# Side-chain changes in a nanobody against a DRBM domain-containing protein

The target is a DRBM domain-containing protein from *Lactarius akahatsu*, possibly just one domain of it: MSCPVDPVRDLNNYLQGHSRGNLTTLLSWETTQQGPPHQVMHYATAKFQGQGIGYGNGLSKGMAKAMATAEALQYLRQMYPN

The starting nanobody, numbered sequentially along its chain: QVQLQESGGGLVQPGGSLRLSCAASGSTFSIARMGWYRQAPGKQRELVAAIYSSGNTLYADSVKGRFTISRDNAKNTVYLQMNSLKPEDTAVYYCTAYVESRPYRYWGQGTQVTVSS

Modelled complex:
Amino acid sequence: MSCPVDPVRDLNNYLQGHSRGNLTTLLSWETTQQGPPHQVMHYATAKFQGQGIGYGNGLSKGMAKAMATAEALQYLRQMYPN
Amino acid sequence: QVQLQESGGGLVQPGGSLRLSCAASGSTFSIARMGWYRQAPGKQRELVAAIYSSGNTLYADSVKGRFTISRDNAKNTVYLQMNSLKPEDTAVYYCTAYVESRPYRYWGQGTQVTVSS
């Protein structure tokens, strides 16, 4: 069984590895949920400097956050390639 | 509250080009991100490209250099210019929007792109 992907850890590692560890204080996540209690869909936004850079949804808050964070990591790698 | 209508799909030969359009209507002033996902038969839906309210863009590695996403804010329309198309690009392409004030993801109905000789 493969280990699950941990995009939040990957993002933190990316920032630390590029001498940008202080930028972690500029990251925040907002979550919300919709639907009846037994069929809730969770939504997440990863924000950097207050600006949304990743969006996700899933059957759990963790899944939504992981999806949003994975997009944010791709965004930051593309914007700050070094 | 947001309706998305895709257009521009079709059949094209390998190496050819297509331009997809997605017009957004309804409560569109709060759209934070628009983008394109695609789904090939038997595969999971994958992100192709996104454009953010900042104007910044994001691309899947498989399409970098070949696809360009752009936005016409006056028309609330995003475009996906797809050049150098390959059979692997064959999929249904879905427009999607994320609304900031209601962190909801909206999907269009999809448009078929087929790349075949």
């Amino acid at each position: 069984m493969s280990c699950p992907v941990d995009p939040v850890r990957d993002l933190n590692n990316y920032l630390q590895g590029h001498s940008r560890g202080n930028l972690t204080t500029l990251l925040s996540w907002e979550t919300t949920q919709q639907g009846p209690p037994h069929q809730v869909m969770h939504y997440a936004t990863a924000k950097f400097q207050g600006q949304g850079i990743g969006y996700g949804n899933g059957l759990s808050k963790g899944m939504a956050k992981a999806m949003a964070t994975a997009e944010a990591l791709q965004y930051l790698r593309q914007m700050y390639p070094n | 509250q947001v309706q998305l209508q895709e257009s521009g799909g079709g059949l094209v030969q390998p190496g050819g080009s297509l331009r997809l359009s997605c017009a957004a209507s309804g409560s569109t002033f709060s759209i934070a991100r628009m983008g394109w996902y695609r789904q090939a038969p038997g595969k999971q839906r994958e992100l192709v490209a996104a454009i953010y309210s900042s104007g910044n863009t994001l691309y899947a590695d498989s399409v970098k250099g070949r696809f360009t996403i752009s936005r016409d804010n006056a028309k609330n329309t995003v475009y996906l210019q797809m050049n150098s198309l390959k059979p692997e690009d064959t999929a249904v392409y879905y427009c999607t929007a994320y609304v900031e004030s209601r962190p909801y993801r909206y999907w269009g109905q999809g448009t078929q792109v087929t790349v075949s000789s």

All structures and binding outcomes here come from computed predictions, and none has been measured.

## Tyr52 to Leu

If the binder's Tyr52 becomes Leu, the complex is predicted to form less readily. In the parent, this CDR2 tyrosine lies against the target's Ile53, Tyr55 and Tyr75 and hydrogen-bonds to Glu71 and the Ile53 backbone. The variant cannot be placed reliably on the target, plausibly because leucine offers neither the ring nor the hydroxyl.

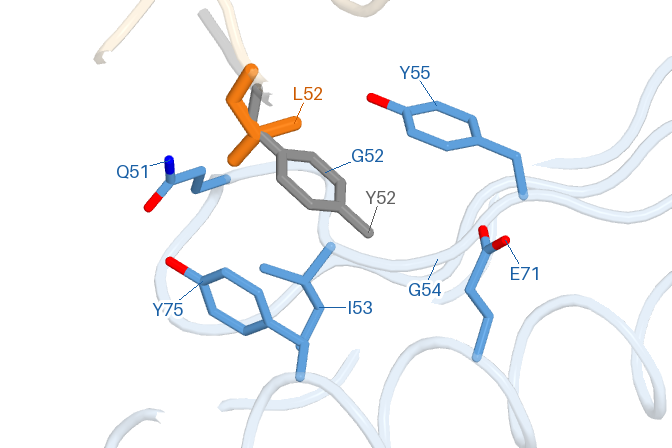
Tyr52 to Leu near Ile53, Tyr55, Glu71 and Tyr75, with the old side chain gray, the new one orange and target residues blue. Only one of the repeated predictions is pictured each time, with dashes for its possible hydrogen bonds; the discussion ignores those that don't recur across predictions.

## Tyr52 to Asn

The Tyr52 to Asn variant's predicted affinity sinks below the parent's. Again there is no dependable model of the complex. Asparagine can hydrogen-bond, but it is probably too short to span the target's strand at Ile53 and helix at Glu71 as tyrosine does. We keep the starting design.

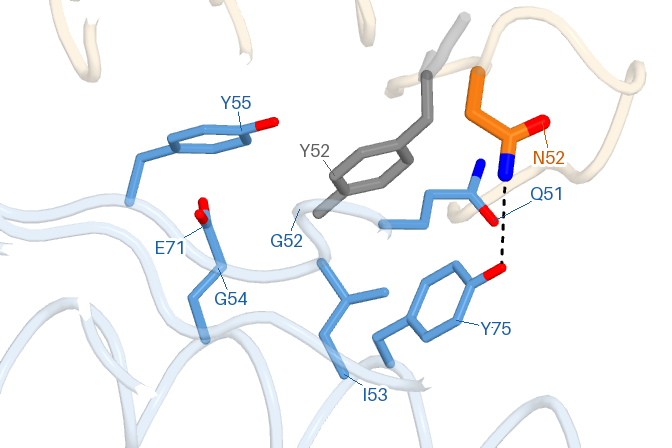
Tyr52 to Asn, with the target's Ile53, Tyr55, Glu71 and Tyr75.

## Thr57 to Pro

If you change Thr57 to Pro in CDR2, predicted binding stays put. Threonine's backbone makes a hydrogen bond to the target's Gln78, whereas proline only grazes that residue. The bond seems to contribute little, and the parent stands.

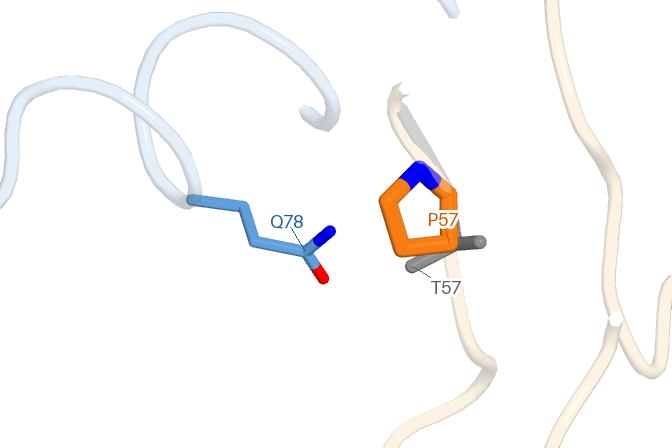
Thr57 to Pro beside the target's Gln78.

## Tyr104 to Leu

Changing Tyr104 to Leu has essentially no effect on computed binding. This CDR3 tyrosine rests on the target's Gln34, and leucine keeps that contact while adding Tyr43. An aliphatic side chain apparently covers this patch of strand adequately, but offers no reason to replace the parent.

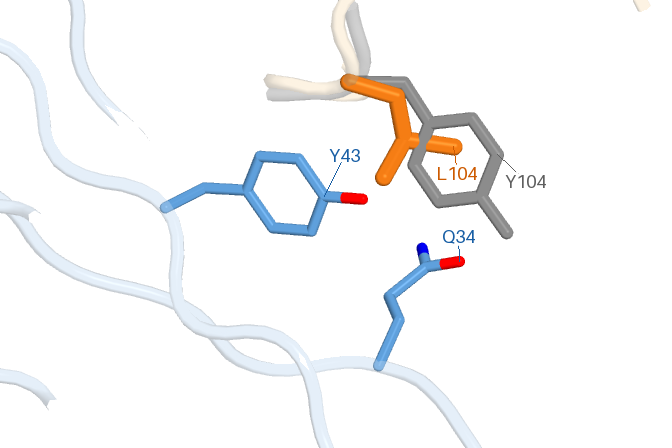
Tyr104 to Leu, with the target's Gln34 and Tyr43.

## Thr57 to Ser

With Thr57 changed to Ser, the complex is expected to form about as readily as before. Serine, like proline, gives up the backbone hydrogen bond to the target's Gln78 and just brushes it. The binder's Tyr52 also loses its bond to the Ile53 backbone, so neither bond looks essential. The parent is unchanged.

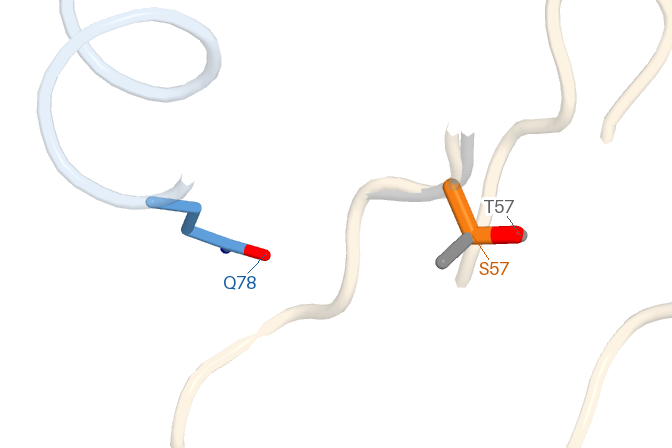
Thr57 to Ser next to the target's Gln78.

## Arg105 to Thr

The Arg105 to Thr variant's predicted affinity rises above the parent's. The CDR3 arginine hydrogen-bonds to the backbone of the target's Tyr55, while threonine only skims Tyr43, Tyr55 and Asn57. Meanwhile, the binder's Tyr98 gains a hydrogen bond to the target's Thr45. The benefit may be indirect, with removal of the long, charged side chain letting the loop settle against the strands. This variant becomes the parent.

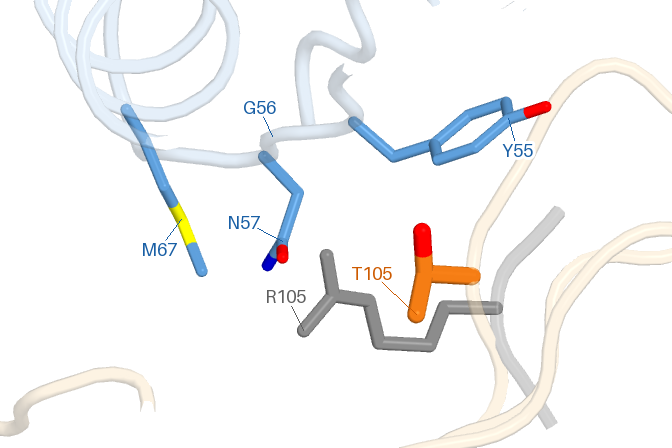
Arg105 to Thr, with the target's Tyr55, Gly56, Asn57 and Met67.

## Arg33 to Tyr

Change Arg33 to Tyr, and predicted binding goes down sharply. This CDR1 arginine lies against the target's Tyr55 and forms a salt bridge with Glu71. Tyrosine might supply the packing but cannot supply the charge, and the variant finds no convincing position on the target. I read the salt bridge as a likely anchor, and Arg33 stays.

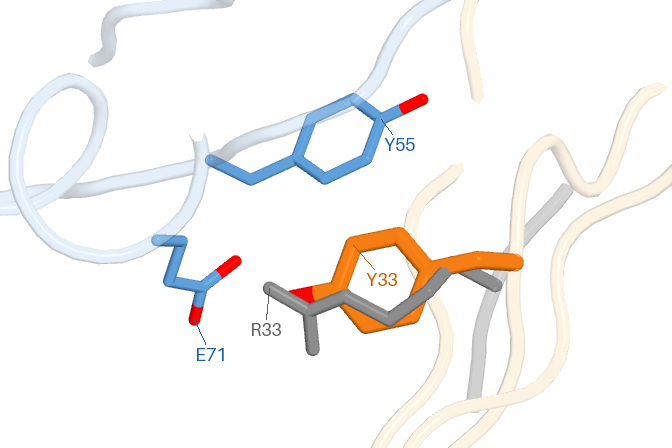
Arg33 to Tyr, with the target's Tyr55 and Glu71.

## Tyr98 to Leu

The computed effect of Tyr98 to Leu on binding is strongly unfavorable. In the parent, this CDR3 tyrosine hydrogen-bonds to the target's Thr45 and leans on Tyr55. A branched, wholly nonpolar side chain may suit that partly polar spot poorly, although the modelled complex is too uncertain to show what goes amiss.

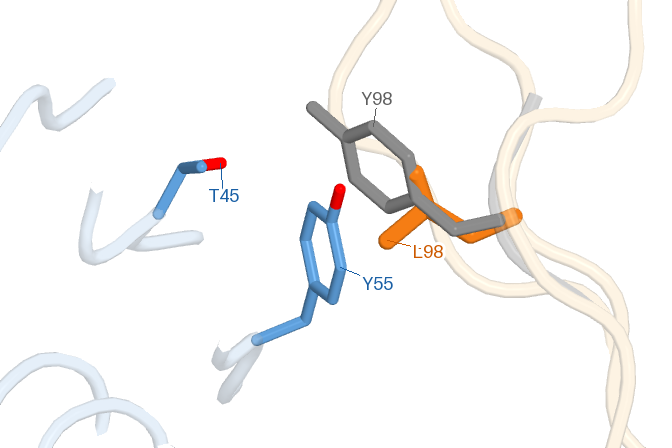
Tyr98 to Leu near the target's Thr45 and Tyr55.

## Asn56 to Arg

If Asn56 in CDR2 becomes Arg, the complex is predicted to form as readily as the parent's. Asparagine hydrogen-bonds to the target's Tyr75 and touches Met79, while arginine lies along both helix residues without that bond. Packing seems to make up for the lost polar contact and no more, so the change is not kept.

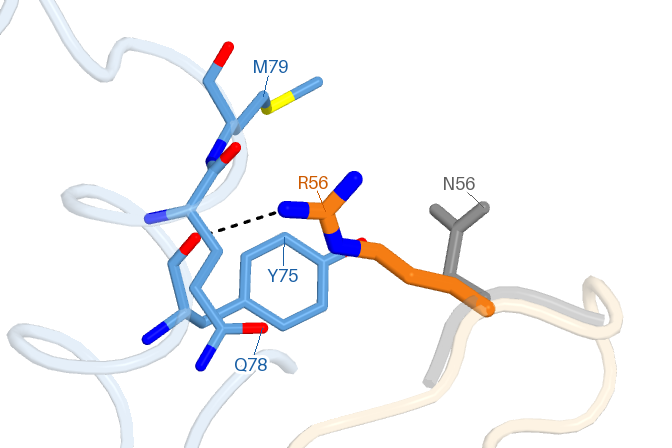
Asn56 to Arg, with the target's Tyr75, Gln78 and Met79.

## Tyr98 to Arg

The Tyr98 to Arg variant's modelled affinity climbs above the parent's. Arginine retains tyrosine's hydrogen bond to the target's Thr45 and its contact with Tyr55, and adds a bond to the Ala44 backbone. The binder's Thr105 also settles against the target's Tyr43. A flexible side chain tipped with hydrogen-bond donors plausibly suits this strand surface. Arg98 joins Thr105 in the new parent.

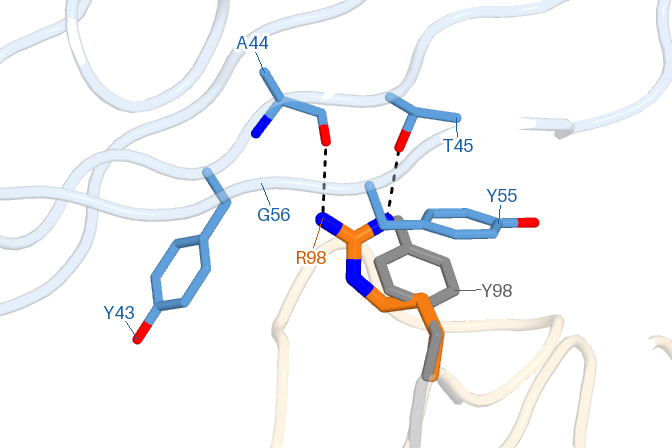
Tyr98 to Arg among the target's Tyr43, Ala44, Thr45 and Tyr55.

## Tyr52 to Trp

If you change Tyr52 to Trp, predicted binding drops. Tryptophan keeps the contacts with the target's Ile53 and Tyr75, but trades the hydrogen bond to Glu71 for one to the Gly52 backbone. The binder's Tyr37 picks up Glu71 instead.

Elsewhere, the binder's Arg98 loses its bond to Ala44, Thr105 leaves Tyr43, and framework Trp107 leaves Met67. These scattered losses suggest that the whole nanobody shifts on the target. Tyr52 stays.

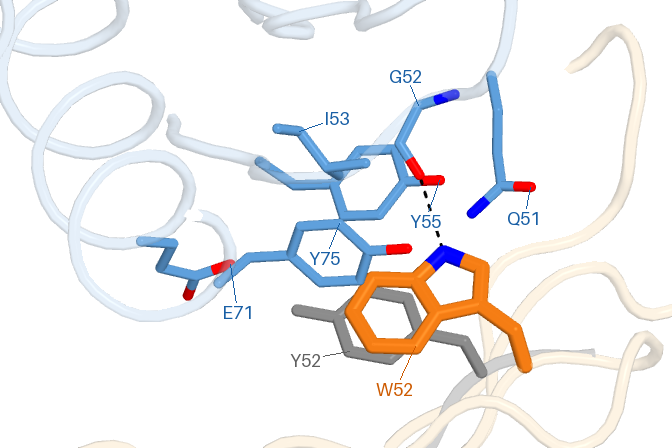
Tyr52 to Trp, with the target's Gly52, Ile53, Glu71 and Tyr75.

## Arg98 to Ser

Changing Arg98 to Ser is about neutral for computed binding. Serine still touches the target's Tyr55 but loses both hydrogen bonds, to Ala44 and Thr45. The binder's Thr105 comes away from Tyr43, while its Leu58 gains contact with Tyr75 and its Pro103 with Glu30 and Thr31.

Those gains may compensate, but in any case arginine's bonds are dispensable and cannot by themselves explain why leucine fares so badly here. The parent keeps Arg98.

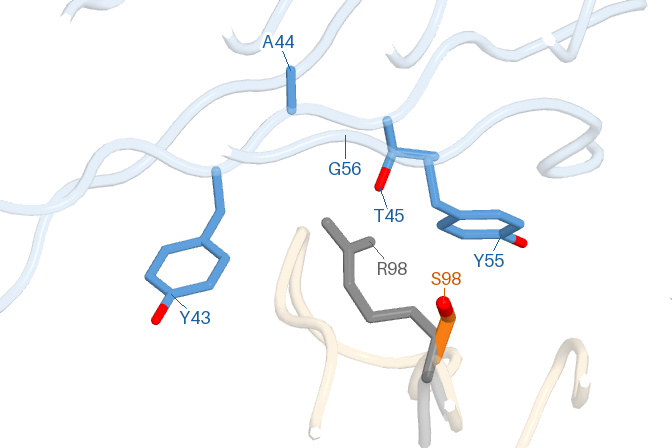
Arg98 to Ser near the target's Ala44, Thr45 and Tyr55.

## Tyr52 to Phe

With Tyr52 changed to Phe, the complex is expected to form far less readily. The ring still sits against the target's Ile53 and Tyr75, but the hydroxyl and its bond to Glu71 are gone. The binder's Tyr37 bonds to Glu71 and its Leu58 reaches Tyr75, yet Arg98, Thr105 and Trp107 lose the same contacts as in the tryptophan variant.

Removing a single oxygen points to the hydroxyl as important. Tryptophan may suffer less because it makes a substitute hydrogen bond.

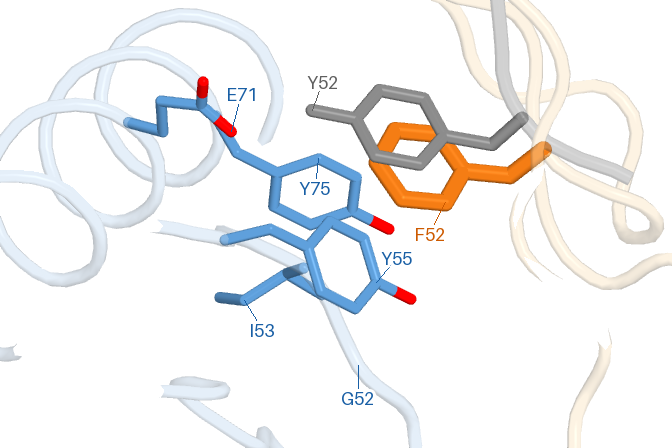
Tyr52 to Phe, with the target's Ile53, Glu71 and Tyr75.

## Thr105 to Met

The Thr105 to Met variant's predicted affinity stays level with the parent's. Threonine rests on the target's Tyr43 alone, while methionine also reaches Tyr55, Gly56 and Met67. The binder's Asn56 gains contact with Met79 and its Tyr104 with Thr32, but Arg98 loses its bond to Ala44. The wider packing brings no net benefit, so Thr105 remains.

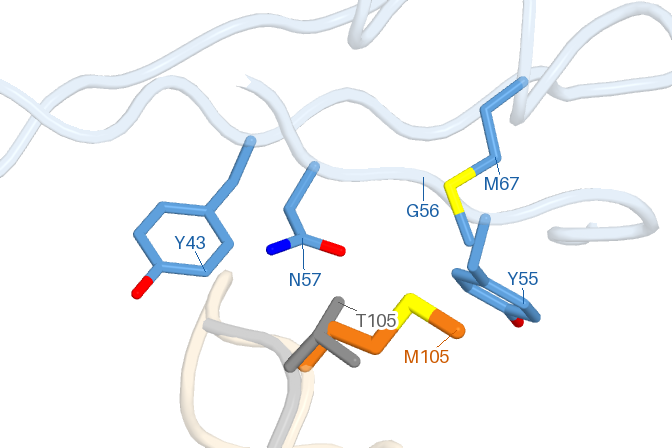
Thr105 to Met among the target's Tyr43, Tyr55, Gly56 and Met67.

## Tyr52 to Gln

Change Tyr52 to Gln, and predicted binding falls steeply. No trustworthy arrangement of the complex emerges. Glutamine could in principle donate a hydrogen bond to the target's Glu71, but it has no ring to lay against Ile53 and Tyr75. The site appears to need both features together.

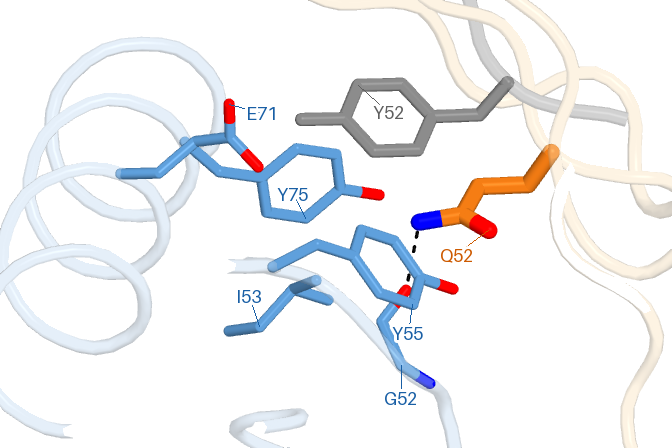
Tyr52 to Gln near the target's Ile53, Glu71 and Tyr75.

## Pro103 to Glu

The modelled effect of Pro103 to Glu on binding is unfavorable. This CDR3 proline now rests on the target's Thr32. Glutamate keeps that contact but brings its negative charge close to the target's Glu30. Repulsion may contribute, as may the loss of proline's restraint on the loop.

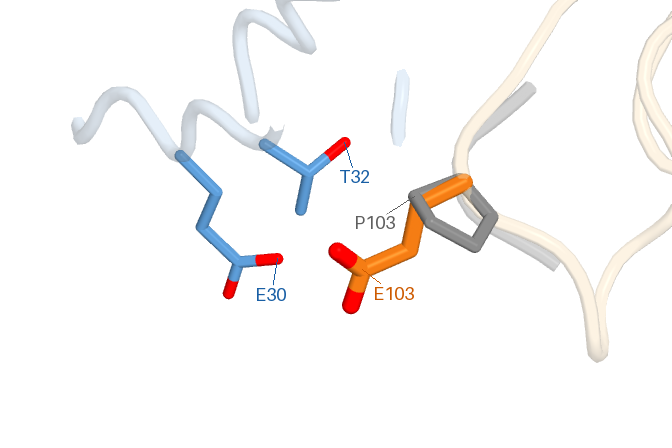
Pro103 to Glu beside the target's Glu30 and Thr32.

## Pro103 to Leu

If Pro103 becomes Leu, the complex is predicted to form less readily. Leucine also keeps the contact with the target's Thr32, while the binder's Arg98 loses its bond to the Ala44 backbone. Since an uncharged replacement suffers too, repulsion cannot be the whole story at this position. Proline probably helps hold CDR3 in shape, and it stays.

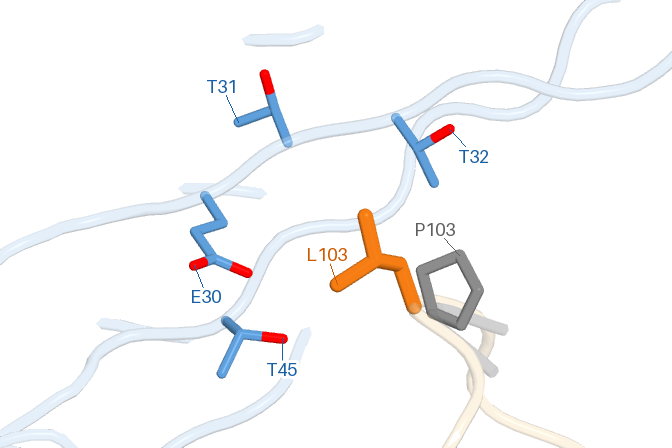
Pro103 to Leu, with the target's Glu30, Thr31, Thr32 and Thr45.

## Asn56 to Phe

The Asn56 to Phe variant's computed affinity rises above the parent's. Asparagine's hydrogen bond to the target's Tyr75 gives way to a ring lying across Tyr75, Gln78 and Met79. The binder's Leu58 also gains contact with Tyr75, and its Tyr104 with Thr32. This largely nonpolar stretch of helix seems to prefer a broad hydrophobic face to either asparagine or arginine. Phe56 is carried forward.

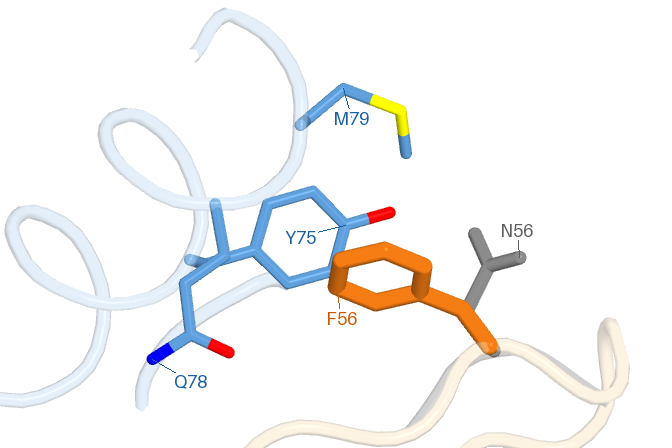
Asn56 to Phe, with the target's Tyr75, Gln78 and Met79.

## Tyr104 to Ile

If you change Tyr104 to Ile, predicted binding holds steady. In this parent the tyrosine covers the target's Thr32, Gln34 and Tyr43, and isoleucine keeps only Gln34 and Tyr43. As with leucine, the ring appears optional, and the parent is retained.

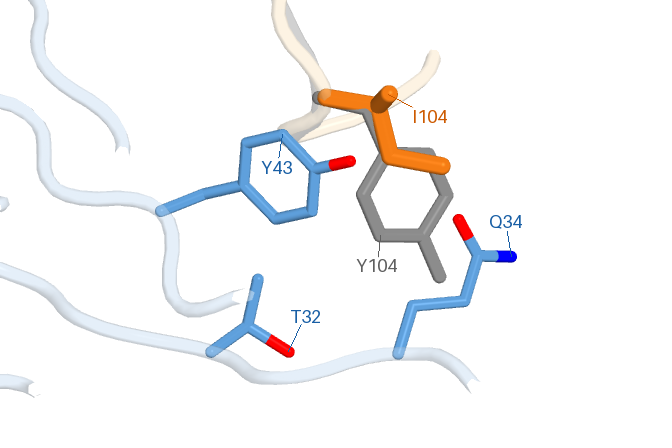
Tyr104 to Ile near the target's Thr32, Gln34 and Tyr43.

## The resulting design

The best design combines Arg105 to Thr, Tyr98 to Arg and Asn56 to Phe: QVQLQESGGGLVQPGGSLRLSCAASGSTFSIARMGWYRQAPGKQRELVAAIYSSGFTLYADSVKGRFTISRDNAKNTVYLQMNSLKPEDTAVYYCTARVESRPYTYWGQGTQVTVSS

Its predicted binding is far better than the starting nanobody's, although confidence in the modelled interface is only moderate.

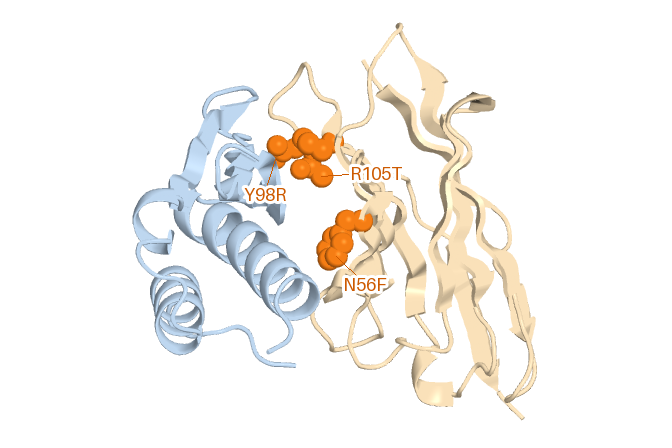
The whole final complex, with the target pale blue, the binder pale orange and the side chains that differ from the start as orange spheres.

## What the predictions favor against this target

The predictions favor two residues converging on the target's Glu71. The binder's Arg33 supplies a salt bridge and contacts Tyr55, while its Tyr52 supplies a hydrogen bond and a ring against Ile53 and Tyr75. Every replacement tried at either position lowers predicted binding.

Along the target's helix at Tyr75, Gln78 and Met79, they favor a hydrophobic ring at binder position 56, with Leu58 alongside. Position 57 tolerates proline or serine. Framework residues Tyr37, Leu47 and Trp107 also touch the helix, though none was varied.

Against the strands, they favor a polar side chain at binder position 98, where arginine improves on tyrosine and serine matches arginine. Position 105 does well with uncharged threonine or methionine, position 103 prefers proline, and position 104 accepts tyrosine, leucine or isoleucine.

They argue against removing Arg33's charge or Tyr52's ring or hydroxyl, putting leucine at 98, retaining arginine at 105, and replacing Pro103 with either leucine or a glutamate that approaches the target's Glu30.